# Designing a minibinder against the transcriptional repressor NrdR

The binder covers a mostly helical surface of NrdR, a transcriptional repressor from Pseudomonadota, where nonpolar side chains lie among charged ones. The binder is an 89-residue miniprotein that lays two helices across this surface.

Target sequence: MRCPFCGNADTQVVDSRVSEEGDTIRRRRRCLSCDKRFTTYERVELAMPSVVKRDGSRTEYDAGKVRGSLSLALRKRPVSTDEVDSAVARIEETLLASGMREVPSEQIGELVMGELKRLDKVAYVRYASVYKSFEDIGEFVEAIREMQGPLLPGKKLRKD

Starting binder sequence: SHAFAYAIIQALIYILAAIVFLLVYIFRKVEEKEERDEAREREEGGGESEEEIEERRRRYEEEKVRIPEMRYDLVDAIIYLQMIASAMQ

Every structure here, and every gain, loss or lack of effect, is computed rather than measured. Each design makes one substitution in the working design, meaning the best binder so far.

## The far end of the binder's second helix

What does Gln82Glu do to the starting design?

Prediction: Predicted binding is essentially unchanged. The binder's Gln82 rests against the target's Arg145 and hydrogen-bonds to the backbone of Val141 and Arg145. Glutamate gives up those bonds, but forms a salt bridge with Arg145 and also contacts Ile144 and Gln148. One polar interaction seems to compensate for another, and the working design keeps glutamine.

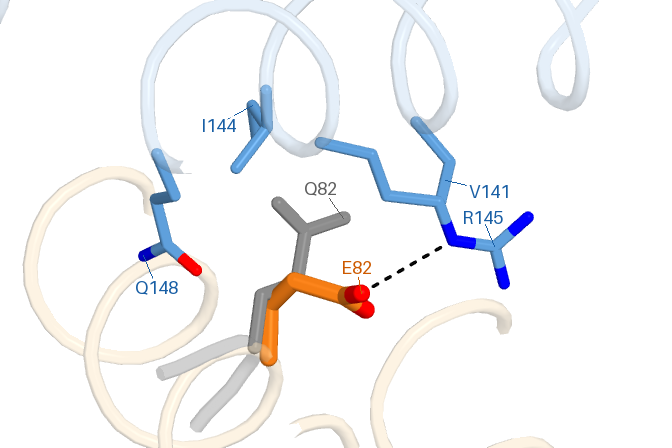
Gln82Glu is shown with the old side chain in gray, the new one in orange, and the target's Val141, Ile144, Arg145 and Gln148 in blue. Only one of the repeated predictions is pictured each time, with dashes for its possible hydrogen bonds; the discussion ignores those that don't recur across predictions.

How does an aromatic ring fare there, with Gln82Tyr?

Prediction: The design comes out far behind in the prediction and is dropped. It cannot be placed reliably on the target, so there are no new contacts to read. Since the similarly shaped glutamate is tolerated, the bulk of tyrosine is a likelier cause than the loss of glutamine's hydrogen bonds.

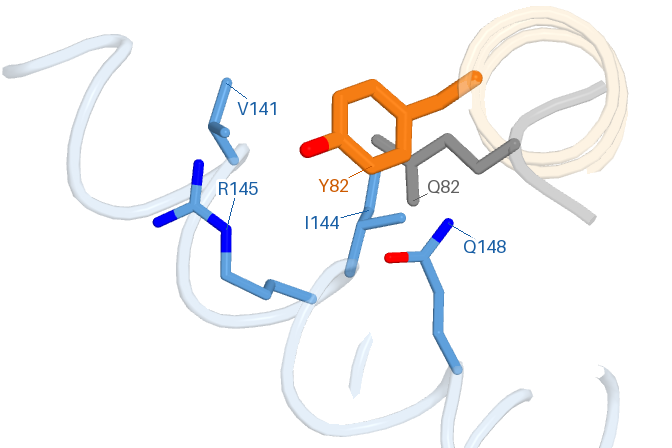
Gln82Tyr appears with the target's Val141, Ile144, Arg145 and Gln148.

What happens when Met83Ala shortens the next side chain?

Prediction: The modelled interaction holds steady, and methionine stays. Met83 lies against the target's Leu152, whereas alanine only grazes Gln148. Nearby, the binder's Gln82 picks up contacts with the target's Ile144 and Gln148. The Leu152 contact appears dispensable.

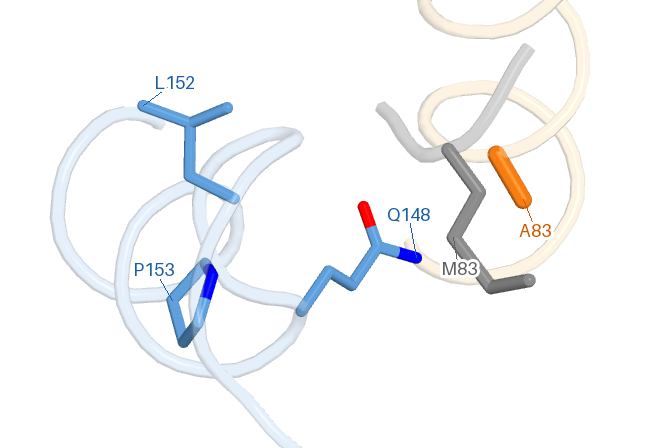
Met83Ala is drawn with the target's Gln148, Leu152 and Pro153.

What is the effect of Val75His?

Prediction: This design underperforms heavily in silico and is set aside. The binder's Val75 sits just within reach of the target's Arg126, Ser129, Phe140 and Ile144. With histidine, no dependable arrangement of the complex emerges. A larger, more polar ring may not fit the space between these residues, so light contact need not mean spare room.

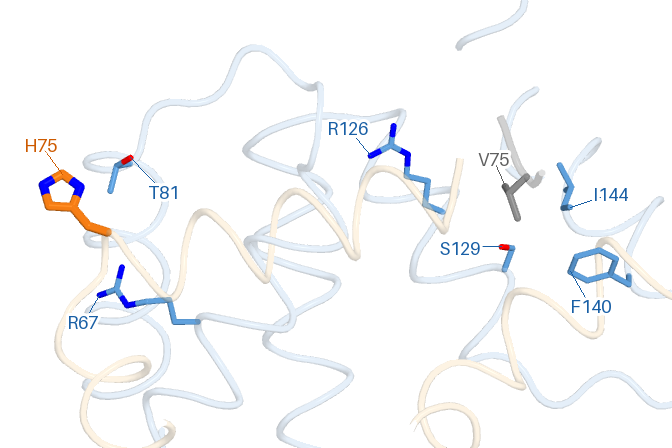
Val75His is overlaid on the working design's pose, with the target's Arg67, Thr81, Arg126, Ser129, Phe140 and Ile144.

## The contact faces of both helices

What follows from Ala17Gln in the first helix?

Prediction: The two designs are about level by the score, so alanine remains. Both side chains contact the target's Phe140. The binder's Val75 and Ile78 now reach that ring too, while its Ile13 and Tyr14 lose touch with the target's Val141. These shifts may offset each other.

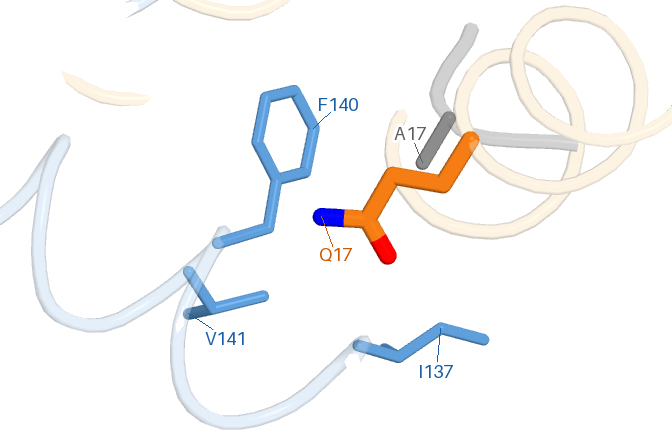
Ala17Gln is shown beside the target's Ile137, Phe140 and Val141.

How does Tyr72Met compare with the working design?

Prediction: Predicted binding is about the same, and tyrosine is retained. The binder's Tyr72 covers the target's Leu72, Ala73 and Arg126. Methionine loses Ala73 but keeps the other two, suggesting that a flexible nonpolar chain can do much of the ring's work.

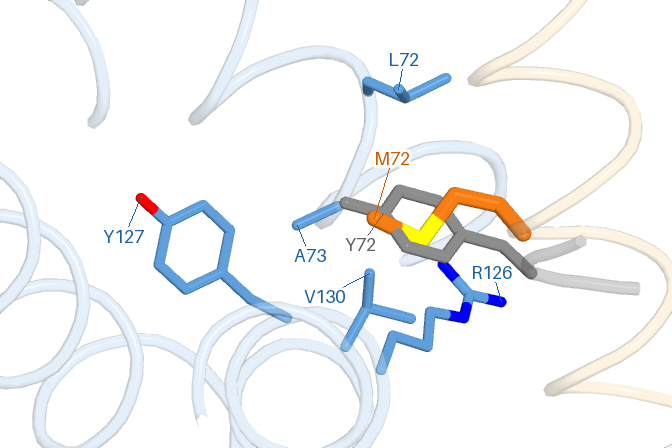
Tyr72Met appears among the target's Leu72, Ala73, Arg126, Tyr127 and Val130.

What does one extra carbon do in Val20Leu?

Prediction: The modelled interaction gets weaker, and valine stays. Either residue meets the target's Phe140, but with leucine the binder's Tyr14 and Ile79 lose contact with the target's Gly138 and Gln148, respectively. The binder's Arg28 and Lys64 also come near the target's Arg54 and Lys65, all positively charged. The longer side chain may nudge the binder into a less favorable position.

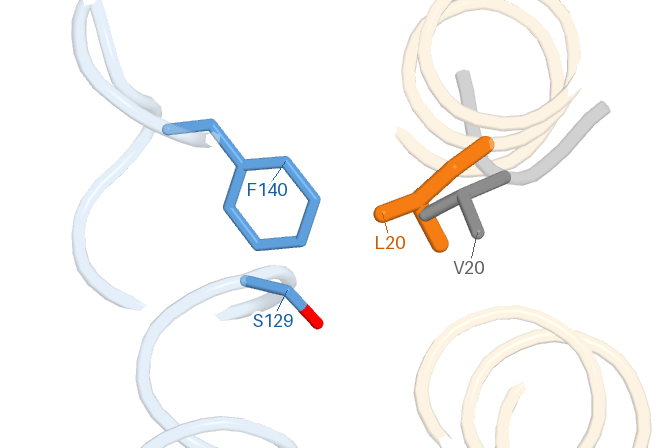
Val20Leu is drawn with the target's Ser129 and Phe140.

Where does Ile13Phe leave the design?

Prediction: It is far inferior by the score and is not kept. The binder's Ile13 nestles against the target's Val141, a pairing of two branched nonpolar side chains. The phenylalanine design yields no trustworthy placement, so crowding by the rigid ring is only a plausible explanation.

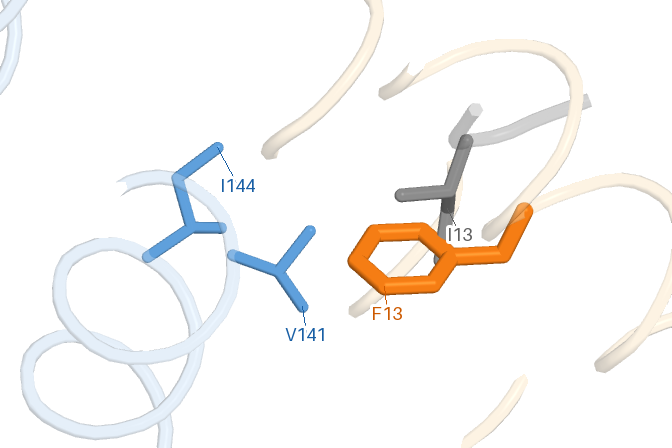
Ile13Phe is shown with the target's Val141 and Ile144.

## Around the target's Phe140

What comes of exchanging a ring for a chain in Phe21Met?

Prediction: Predicted binding is improved, and Phe21Met enters the working design. Phe21 contacts the target's Asp136, Ile137 and Phe140. Methionine keeps these and adds Glu135, while the binder's Val24 gains contact with the target's Val130. A flexible chain probably follows this junction of loop and helix more easily than a flat ring does.

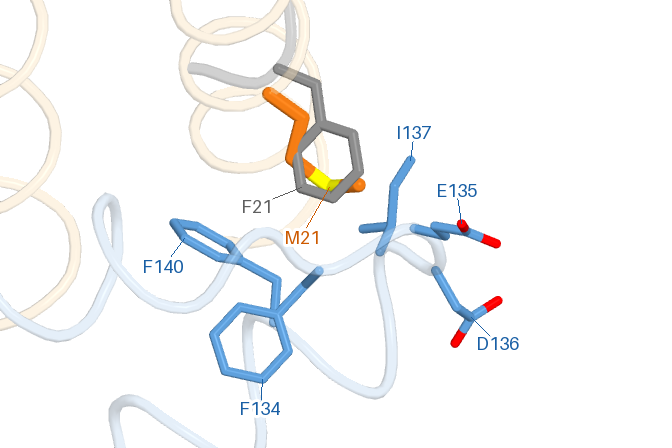
Phe21Met appears with the target's Phe134, Glu135, Asp136, Ile137 and Phe140.

How does the working design respond to Ile78Thr?

Prediction: The new design comes out behind in the prediction, so isoleucine remains. Threonine still touches the target's Ile144, but is smaller and more polar. Elsewhere, the binder's Met21 loses the target's Glu135, Asp136 and Ile137 and meets Phe134 instead. The loss of nonpolar bulk and this rearrangement seem to outweigh a new hydrogen bond from the binder's Gln10 to the target's Arg145.

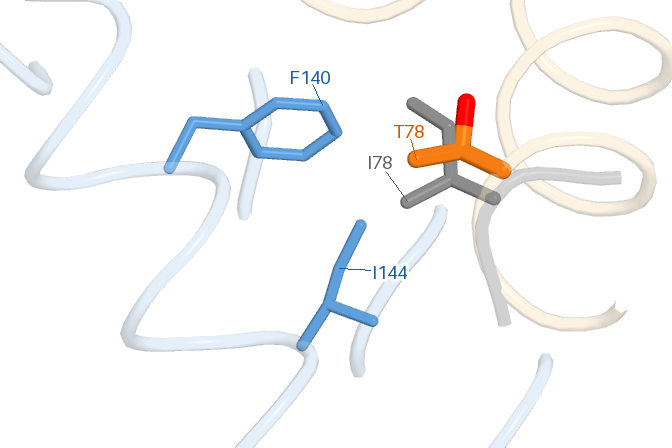
Ile78Thr is drawn beside the target's Phe140 and Ile144.

What happens when Val20Arg introduces a charge?

Prediction: Predicted binding is reduced, and the substitution is discarded. Arginine preserves valine's contact with the target's Phe140 and adds a hydrogen bond to the backbone of Ser129. However, the binder's Met21 loses the target's Asp136 and Phe140, and the binder's Val24 loses Val130. Together with the leucine result, this suggests that larger side chains here disturb neighboring contacts.

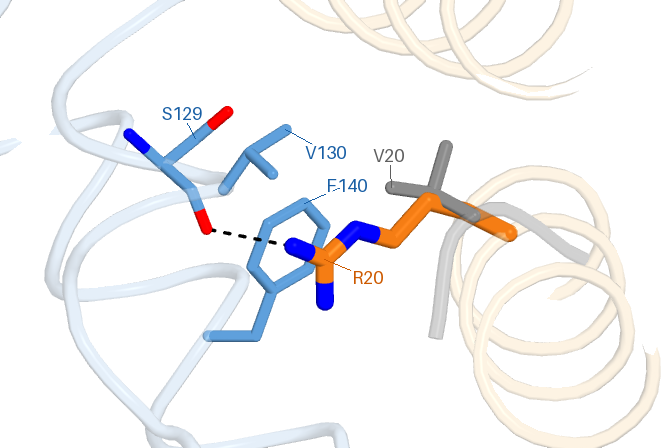
Val20Arg is shown with the target's Ser129, Val130 and Phe140.

## The edges of the interface

What does removing a charge with Lys64Met do?

Prediction: The design performs about equally in silico, and lysine stays. Both side chains merely brush the target's Leu72. The position is probably too peripheral for a nonpolar replacement to bury much surface.

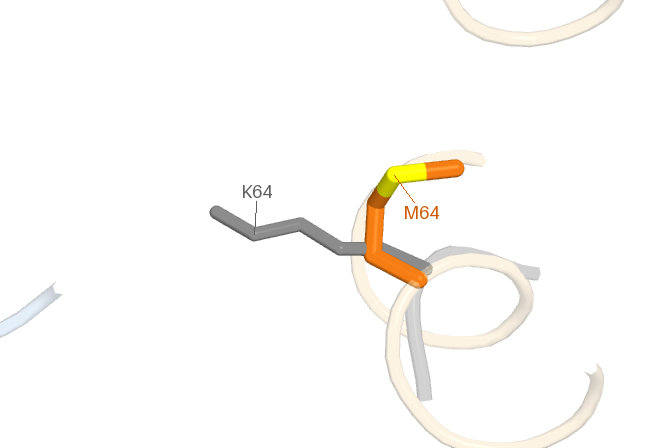
Lys64Met is shown with no target residue near enough to draw.

How does Gln82Tyr fare now that the binder carries Met21?

Prediction: It again falls far behind in the prediction and is rejected. Gln82 here hydrogen-bonds to the backbone of the target's Val141 and leans on Arg145, while the tyrosine design has no reliable bound arrangement. The same outcome in both backgrounds points to a local problem with the ring.

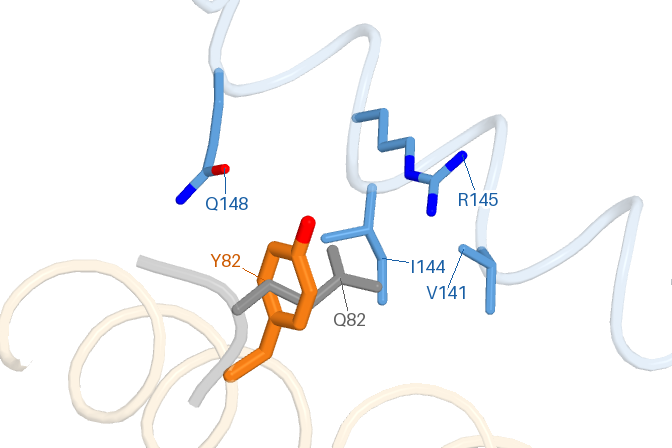
Gln82Tyr is drawn with the target's Val141, Ile144, Arg145 and Gln148.

What is the result of Glu63Met?

Prediction: The modelled interaction is much the same, so glutamate is kept. Neither residue makes lasting contact with the target. The hydrogen bond from the backbone of the binder's Ile79 to the target's Gln148 disappears, at no evident cost.

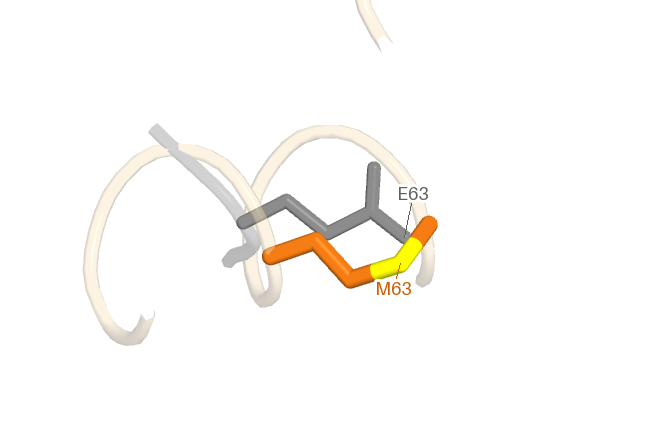
Glu63Met appears without target residues, as none lies close enough.

## Over the target's Val130 and Ile137

How does Arg71Ile affect the design?

Prediction: It outperforms the working design by a wide margin in silico, and Arg71Ile is carried forward with Phe21Met. Both arginine and isoleucine contact the target's Val130, but isoleucine offers a compact nonpolar partner with no charge to bury. The binder's Phe27 now also meets Val130, and its Arg28 hydrogen-bonds to that residue's backbone. A closer fit around Val130 likely explains the gain, even though Arg28 approaches the target's like-charged Arg54.

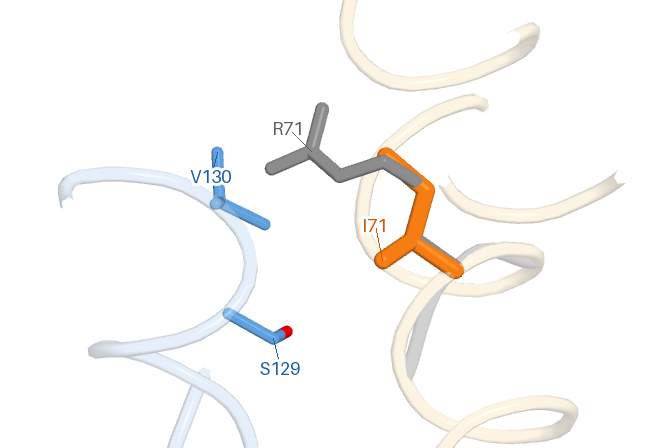
Arg71Ile is shown beside the target's Ser129 and Val130.

What happens when Tyr14Gln replaces a ring with an amide?

Prediction: Predicted binding is effectively unchanged, and tyrosine stays. Tyr14 spreads over the target's Ile137, Gly138 and Val141, whereas glutamine only skims Ile137 and Val141. The contacts do not explain why this loss costs so little.

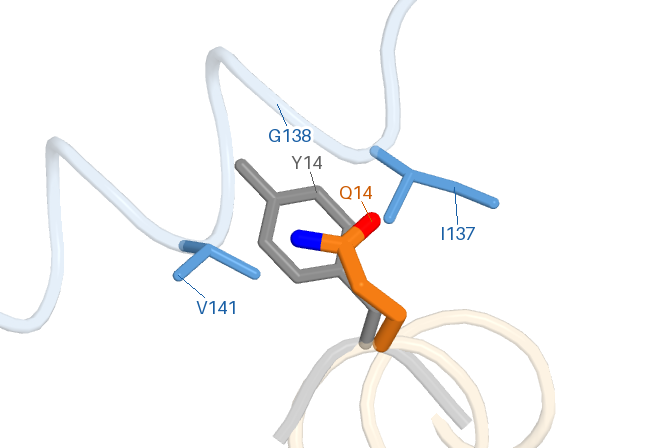
Tyr14Gln appears with the target's Ile137, Gly138 and Val141.

## Beside the target's Leu72

What does neutralizing a side chain with Glu69Gln do?

Prediction: The design comes out roughly even in the prediction and is not adopted. The binder's Glu69 lies along the target's Arg75, and glutamine keeps that contact while adding Leu72. A negative charge therefore seems optional here, despite the neighboring arginine.

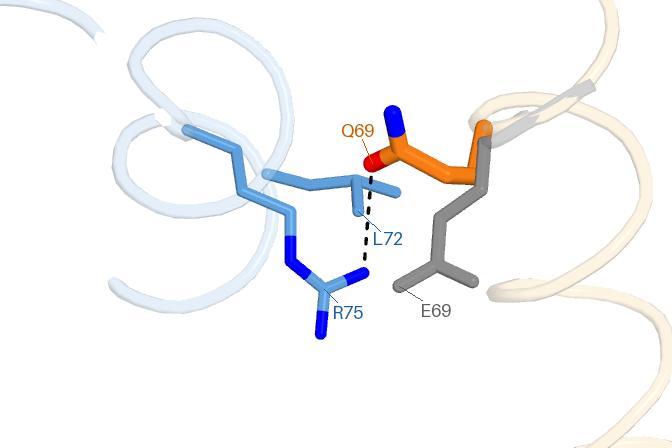
Glu69Gln is drawn with the target's Leu72 and Arg75.

What follows from Pro68Lys in the second helix?

Prediction: The modelled interaction gets stronger, and Pro68Lys joins the working design. Lysine contacts the target's Leu72 as proline does, and the binder's Val65 now reaches it too, although the binder's Glu35 and Glu38 lose their contacts with the target's Lys53. Proline cannot donate a helical backbone hydrogen bond, so replacing it may let the helix settle against Leu72. This design does not separate the benefit of losing proline from that of gaining lysine.

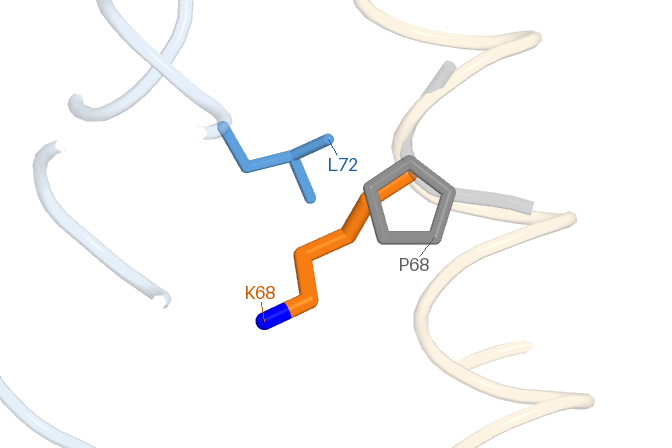
Pro68Lys is shown next to the target's Leu72.

## The whole interface

The best design overall combines Phe21Met, Arg71Ile and Pro68Lys. It is far superior to the starting design by the score, and its interface is predicted with confidence.

Final binder sequence: SHAFAYAIIQALIYILAAIVMLLVYIFRKVEEKEERDEAREREEGGGESEEEIEERRRRYEEEKVRIKEMIYDLVDAIIYLQMIASAMQ

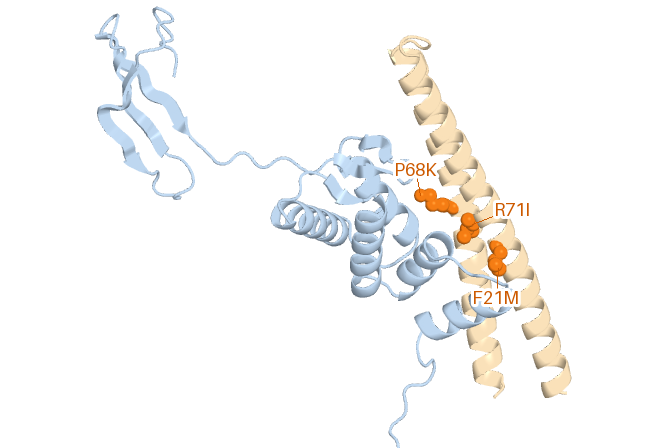
The final complex shows the target in pale blue and the binder in pale orange, with side chains that differ from the start as orange spheres.

What does this target want from a binder?

The predictions favor a well-fitted nonpolar face over the target's Leu72, Val130, Ile137, Phe140, Val141 and Ile144. On the binder, that means isoleucine at 71 against Val130, flexible methionine at 21 beside Ile137 and Phe140, and lysine in place of proline at 68 against Leu72. They also favor keeping the binder's branched Ile13, Val20, Val75 and Ile78, and a side chain of glutamine's size at 82. Salt bridges from the binder's Arg42 and Asp76 to the target's Asp55 and Arg126 accompany this face, though neither binder position is varied.

Binder positions 14, 17, 63, 64, 69, 72 and 83 accept the substitutions tried, with no predicted gain. The predictions disfavor aromatic rings at 13, 75 and 82, larger side chains at 20, and a smaller polar residue at 78. In these models, the gains come from changing residues that already touch the target, in ways that bring their neighbors into contact as well.